# Recognition of a NUDIX hydrolase by a minibinder

The target, a NUDIX hydrolase from Methylocystaceae: MSDEILRPWEVRSSRTLLRDRWINLRADHCVTRRGAQLDPYYVLEYEDWVHVVALDEEDRLLLVRQYRHGAGVTSLELPGGKLDAHESDPVAAGARELLEETGHAAPSLRHLARLSPNPATHSNWIHVLYGEGAKEVAPLKLDSGEDIRVERIPWREALALTLGGGIINSQHVGLLIVALAQTKGVKIGG

The starting binder, 85 residues long: MLKTVFDKEGLPIAFITYDDDGKVKGIREIIWSDNNKPKFKIKPFKKVLDSTVKKNDKGKIIEYTFIVLDLDGKEVTKTFKAKPQ

This is the structural model for those sequences.
């Protein structure tokens, strides 16, 4: 009985309110399992995102620093991006994004986790990828076309930054903690 | 799982993806500009039909060979010479 109210709602109708190259916003008319009407319920539709927790050969985490206009700040973040239209494999997308944004390639990457950026409003998922031994490839001066600065931070220092507010993207804080706890055996607290 | 193929110069030349059974799921060729090395393109293939490897005397892979369908559906053979790893 108690699990019934946790089952998916009926979607009676949907309409797109705004769709351009940046935004895909829809409004759903939903009916809950108890018969409550929710109209409109707004959903932002996005492709899945990938983010790569990559360590170089000296166990330094590869991060990128860039301006984020939404909050008007410069942010230190995991490299990553969205899946391209032709990409169905998150690890392949992650390898591409790592190479494009940092000029590094890891000998291997694996999928660690799939997390929602916000399940109340976002249709998409974030795929967390992990690799060690990332190498700076010969053309270190790749022109990404993006205004980013690559930073290489020893992983213990990167963890301290994550715990201490140096990473302001809350999603990336979570991604980093999950990845480092699983791969470095980090214990939080005592 | 993804594995990067590096050539003997250390340049990445392919990404290979594997399914949970360890079989090759797909490949993407990394094509570097000969006249402007800072740029590259990722070339996918429609399907991987077969894969083999060549190993040296120490058991290290030195070459990957794939039979693939390109995006036009044409069967082609792709060979990547790898730095022994």

The site comprised a target helix bearing Val91, Ala92, Ala95 and Leu99, a segment running from Ala105 into a strand at Leu109, and a loop around Val137. All structures and binding changes described here were computed, not observed. Each trial edited the template, meaning the best design so far, and was judged against it.

## The central strands and the rim

Trial 1 put tryptophan in place of Leu2 and valine in place of Phe15. Leu2 had rested against target Val91, Ala92, Ala95 and Leu109, and Phe15 against Ala95. Predicted binding was far weaker. The model could not place the binder reliably; crowding at position 2 or lost packing at 15 may have been responsible.

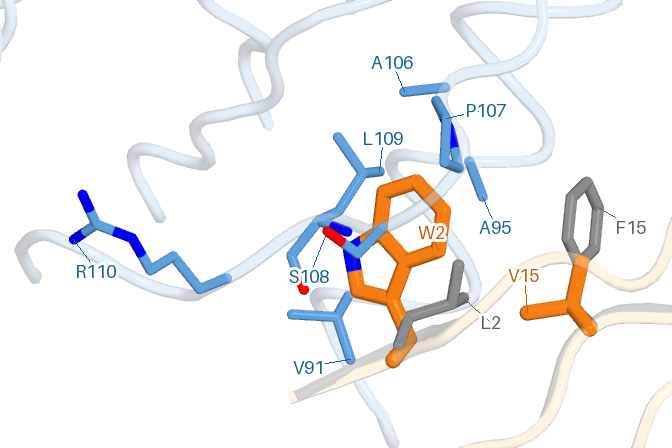
Trp2 and Val15 overlaid on the earlier pose near target Val91, Ala95 and Leu109, with old side chains gray, new ones orange and target residues blue. Each close-up shows one of several predicted models, with close polar atoms joined by dashes; a bond that most other predictions lack is treated as absent in the text.

Trial 2 put threonine in place of Lys25, which had formed a salt bridge with target Asp89, and leucine in place of Pro38, which had grazed target Pro139 and Lys141. The result was a poorer predicted binder. Leu38 settled against Pro139, but the salt bridge vanished, and either edit could have been costly.

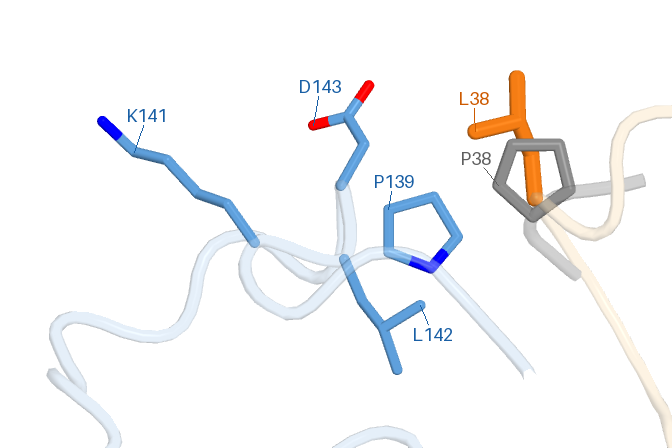
Leucine in place of Pro38, near target Pro139 and Lys141.

Trial 3 put leucine in place of Lys8 and valine in place of Ile67, neither of which had lasting contact with the target. Predicted binding was essentially unchanged, and the template was retained. The new residues also stayed clear of the interface, probably explaining the tolerance.

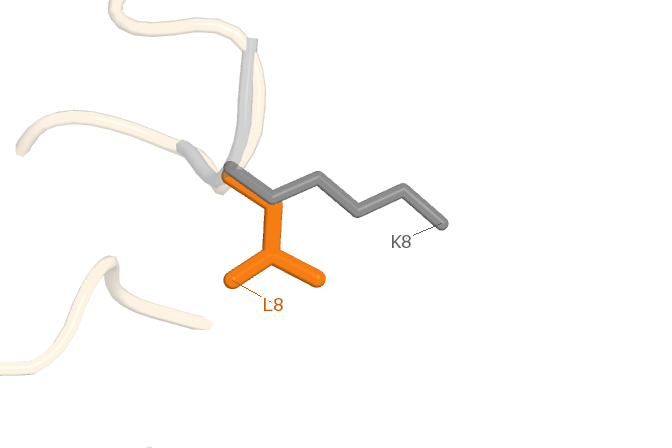
Leucine in place of Lys8, with no target residue nearby.

Trial 4 put asparagine in place of Lys23, a loop residue without a regular target partner. Predicted binding was stronger, and this design became the template. Asn23 found no partner either, so the contacts did not explain the gain.

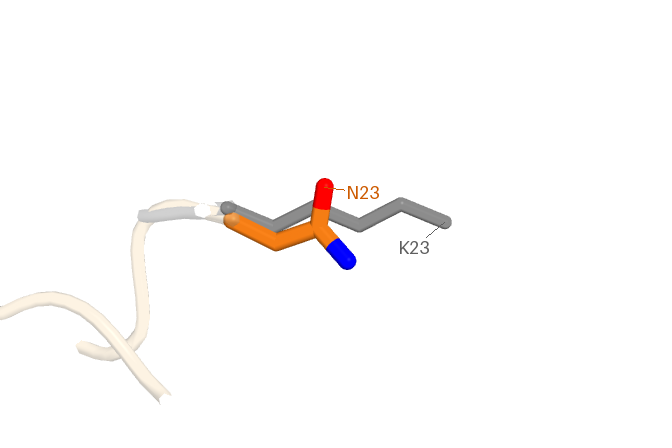
Asparagine in place of Lys23, with no target residue nearby.

Trial 5 put isoleucine in place of Thr4 and alanine in place of Pro12. Thr4 had hydrogen-bonded to the target backbone at Ala106 and Pro107, while Pro12 lay against target Ala105 and Val137. By the model, the variant was far less likely to bind. No dependable pose emerged. Isoleucine's lack of a hydroxyl for Ala106 was a plausible cause, though inseparable from the loss of proline.

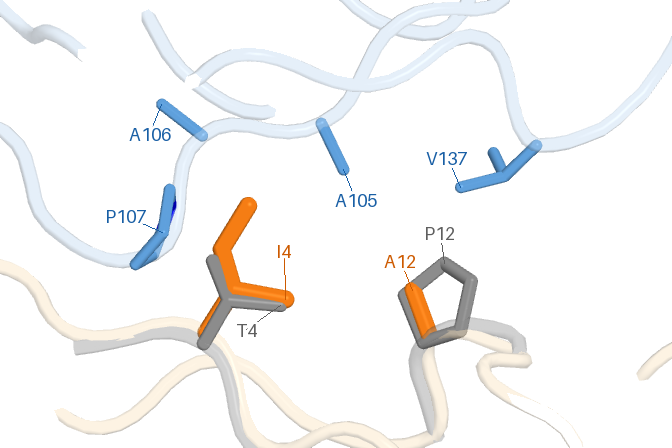
Ile4 and Ala12 overlaid on the earlier pose, near target Ala105, Ala106, Pro107 and Val137.

Trial 6 put alanine in place of Phe15, whose ring had covered target Ala95. Predicted binding weakened sharply. Ala15 no longer reached the target, and binder Arg28 gained a salt bridge to target Glu87 and a hydrogen bond to the Ala92 backbone while nearing the like-charged Arg96. The small Ala95 probably left a hollow on the helix that needed a large side chain to fill it.

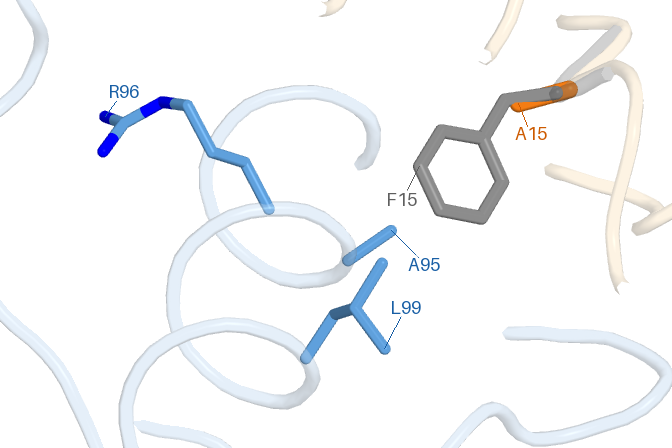
Alanine in place of Phe15, near target Ala95, Arg96 and Leu99.

## The loop contacts and adjoining strands

Trial 7 put proline in place of Asn35, which had no persistent contact, and glycine in place of Pro38, which in this template brushed target Leu140. This gave a better predicted binder, and both edits were carried forward. Both new residues lightly touched target Ala138 and Pro139, Gly38 also skimmed Lys141, and binder Thr17 gained a hydrogen bond to target Asp89. Rigid proline and flexible glycine may have suited the turn, although neither was introduced alone.

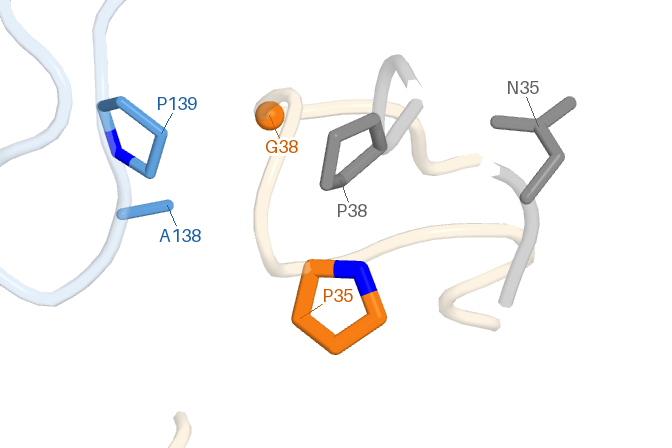
Pro35 and Gly38 near target Ala138 and Pro139, with the old binder overlaid on the new pose.

Trial 8 put serine in place of Pro12, which had met target Ala105 and Val137, and histidine in place of Arg28, which had leaned on target Ala92. The variant was about as likely to bind, by the model, and was not adopted. His28 kept its contact, Ser12 touched only lightly, and binder Thr17 lost its hydrogen bond. New packing may have compensated: binder Phe6 and Trp32 met target Val137, and binder Ile30 met target Leu99.

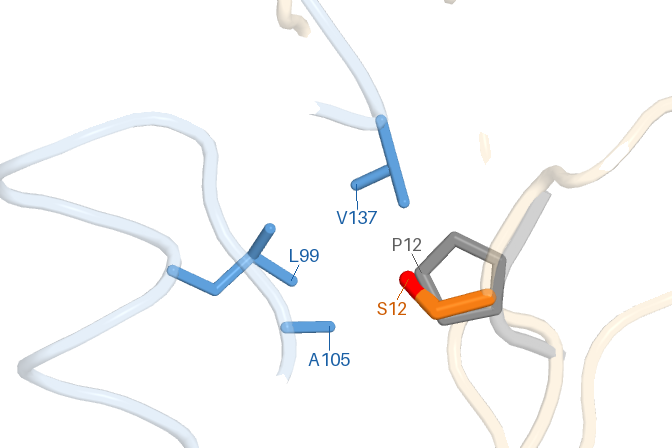
Serine in place of Pro12, near target Leu99, Ala105 and Val137.

Trial 9 put serine in place of Arg28, still against target Ala92, and valine in place of Ile30, which had just reached target Leu99. Predicted binding strengthened, making this the template. Ser28 gave up its contact, and Val30 remained marginal. Elsewhere, binder Pro12, Thr17 and Leu71 gained packing with target Leu99, Val91 and His86, respectively. One or both shorter side chains perhaps allowed a closer fit.

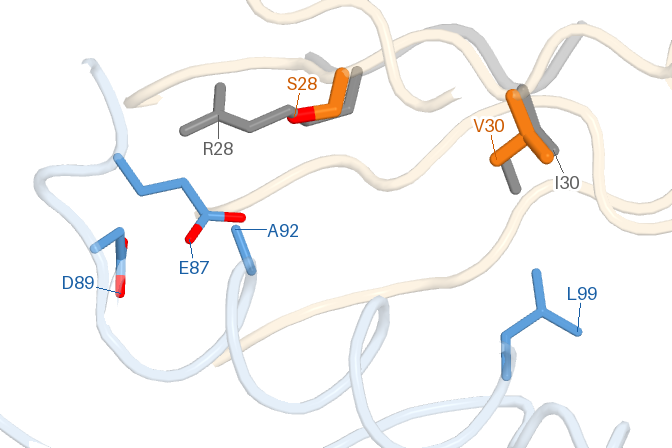
Ser28 and Val30 in place of arginine and isoleucine, with target Ala92 and Leu99.

Trial 10 put tyrosine in place of Thr4, the partner of target Ala106 and Pro107, and aspartate in place of Ile42, which had lain along target Arg96. It produced a far poorer predicted binder. The binding mode was uncertain. Tyrosine may have been too bulky beside the target backbone, or aspartate, despite its complementary charge, may have sacrificed nonpolar packing with the arginine.

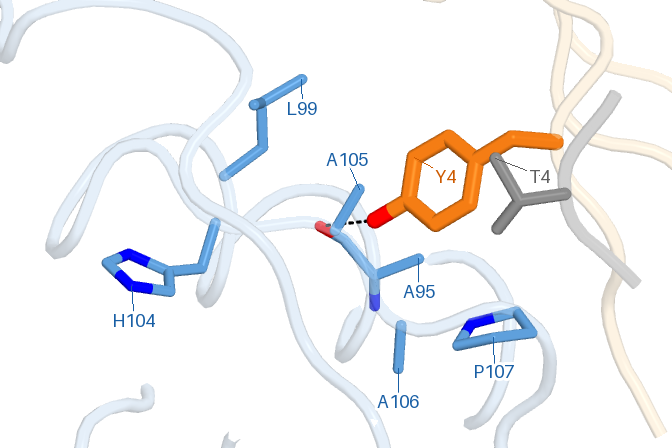
Tyrosine in place of Thr4, near target Ala105, Ala106 and Pro107.

## The turn facing target Pro139

Trial 11 put isoleucine in place of Gly38, which had skimmed target Ala138, Pro139 and Lys141. Modelled binding was weaker. Ile38 kept only a light touch on Lys141, and binder Pro12 and Trp32 lost their packing with target Leu99. A branched side chain probably disturbed the turn, with effects beyond it.

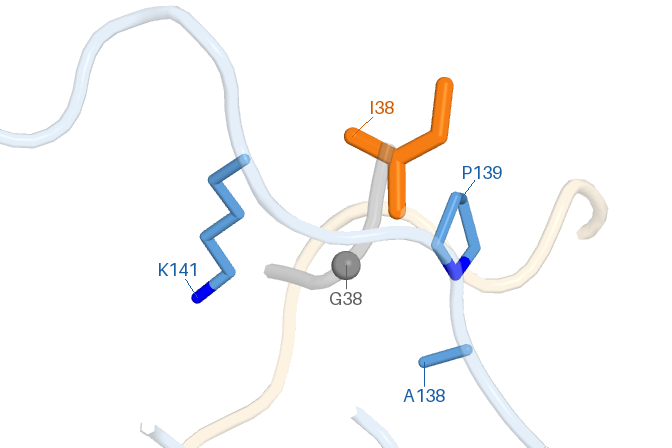
Isoleucine in place of Gly38, near target Ala138, Pro139 and Lys141.

Trial 12 put phenylalanine in place of Asn36, which had grazed target Pro139, and tryptophan in place of Gly38, lightly set against the same loop. The model rated binding much less likely. Phe36 made no lasting contact, although Trp38 pressed against target Ala138 and Pro139, and binder Thr17 reached target Ala92. These contacts did not explain the loss; strain in the turn was one possibility.

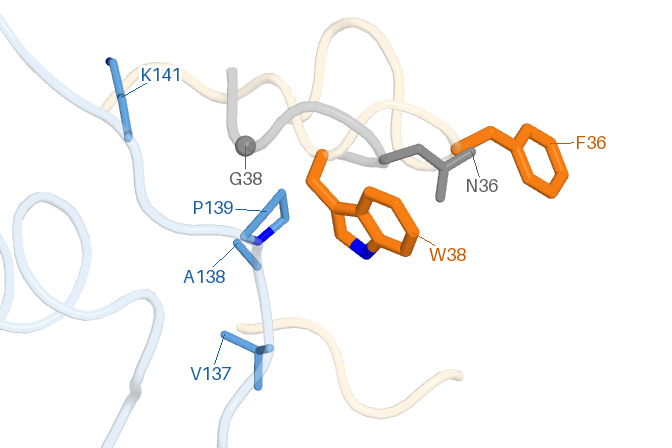
Phe36 and Trp38 in place of asparagine and glycine, near target Ala138 and Pro139.

## The helix face and its borders

Trial 13 put asparagine in place of both Phe15, which had covered target Ala95, and Lys25, the salt-bridge partner of target Asp89. Predicted binding became far weaker. Each asparagine only brushed the former partner, and binder Pro12 lost its packing with target Leu99. Given trial 6, removing the ring may have sufficed, leaving the salt bridge's share unknown.

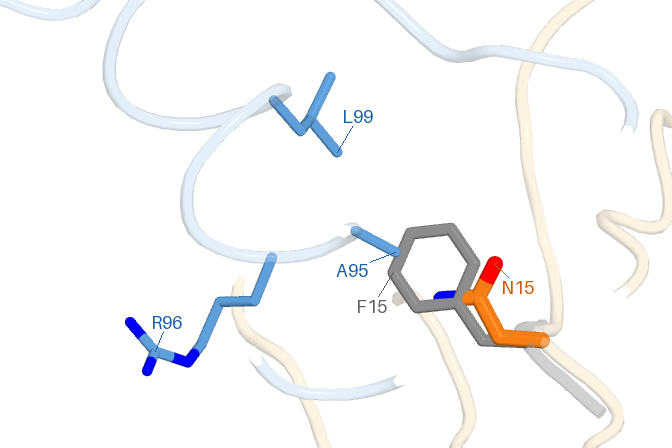
Asparagine in place of Phe15, near target Ala95, Arg96 and Leu99.

Trial 14 put tyrosine in place of Trp32, which had spanned target Leu99 and Ala138, and valine in place of Pro35, which had grazed target Ala138 and Pro139. A poorer predicted binder resulted. Tyr32 held no stable contact, and Val35 merely skimmed Pro139. The smaller ring may have fallen short, or the turn may have loosened.

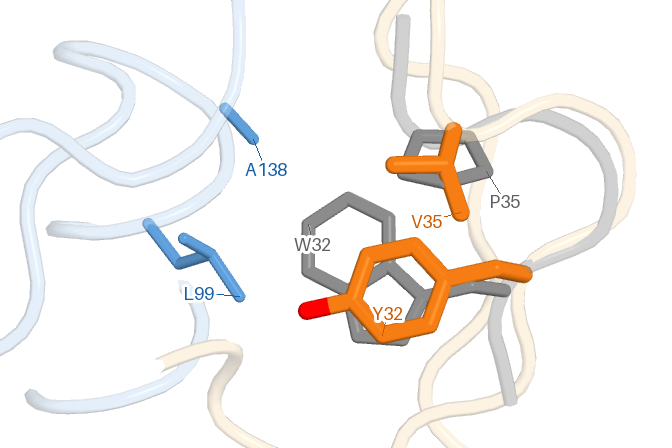
Tyr32 and Val35 in place of tryptophan and proline, near target Leu99 and Ala138.

Trial 15 put glutamine in place of Lys39, which had lightly touched target Lys141. Predicted binding stayed about level, and the template stood. Gln39 lost that touch, suggesting it had mattered little.

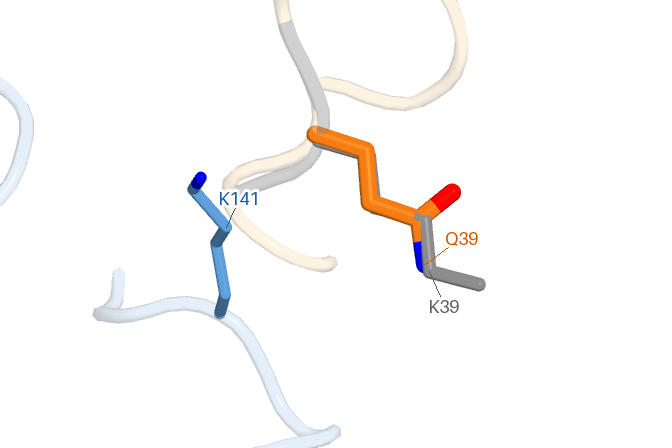
Glutamine in place of Lys39, near target Lys141.

Trial 16 put phenylalanine in place of Leu2, which had nestled among target Val91, Ala92 and Ala95 and shared a backbone hydrogen bond with Leu109. Computed binding was much weaker. The ring kept the helix contacts and added packing with target Ser108 and Leu109, but the backbone bond disappeared. In the binder, Lys25 lost its salt bridge, and Pro12 and Thr17 their packing with target Leu99 and Val91. Excess bulk probably displaced the strand, consistent with trial 1.

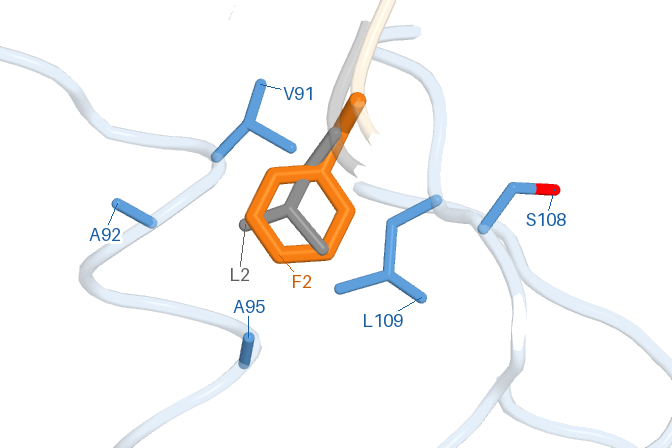
Phenylalanine in place of Leu2, near target Val91, Ala92, Ala95 and Leu109.

## The interface as a whole

The best design came from trial 9 and carried Asn23, Ser28, Val30, Pro35 and Gly38. It was a far better predicted binder than the starting design, with a confidently modelled interface.

Its sequence: MLKTVFDKEGLPIAFITYDDDGNVKGISEVIWSDPNKGKFKIKPFKKVLDSTVKKNDKGKIIEYTFIVLDLDGKEVTKTFKAKPQ

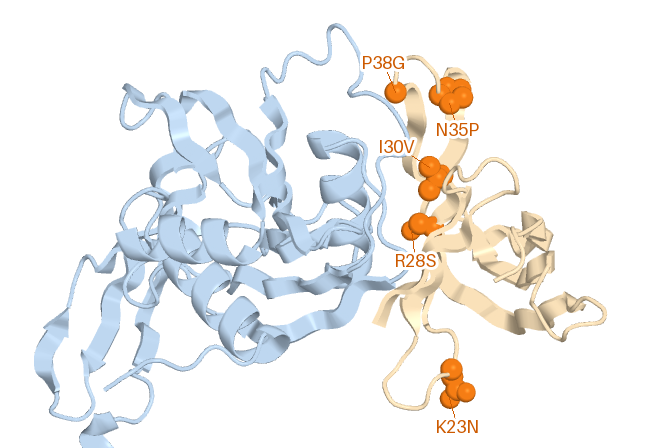
The final complex, with the target pale blue, the binder pale orange and the changed side chains as orange spheres.

The predictions favored a first binder strand hydrogen-bonded to the target backbone, with leucine rather than an aromatic residue at position 2 and probably threonine at 4. Over the target helix, they favored a large nonpolar side chain, Phe15, on Ala95. Paired edits also supported binder Trp32 on target Leu99 and binder Lys25 beside target Asp89. Binder Phe6, Phe40 and Ile42 supplied further packing but were never edited alone.

At the binder's rim, the model preferred Asn23, the shorter pair Ser28 and Val30, and a turn with Pro35 and Gly38. The edits to avoid were shrinking position 15 and enlarging position 2 or 38, even where the larger residue made new contacts.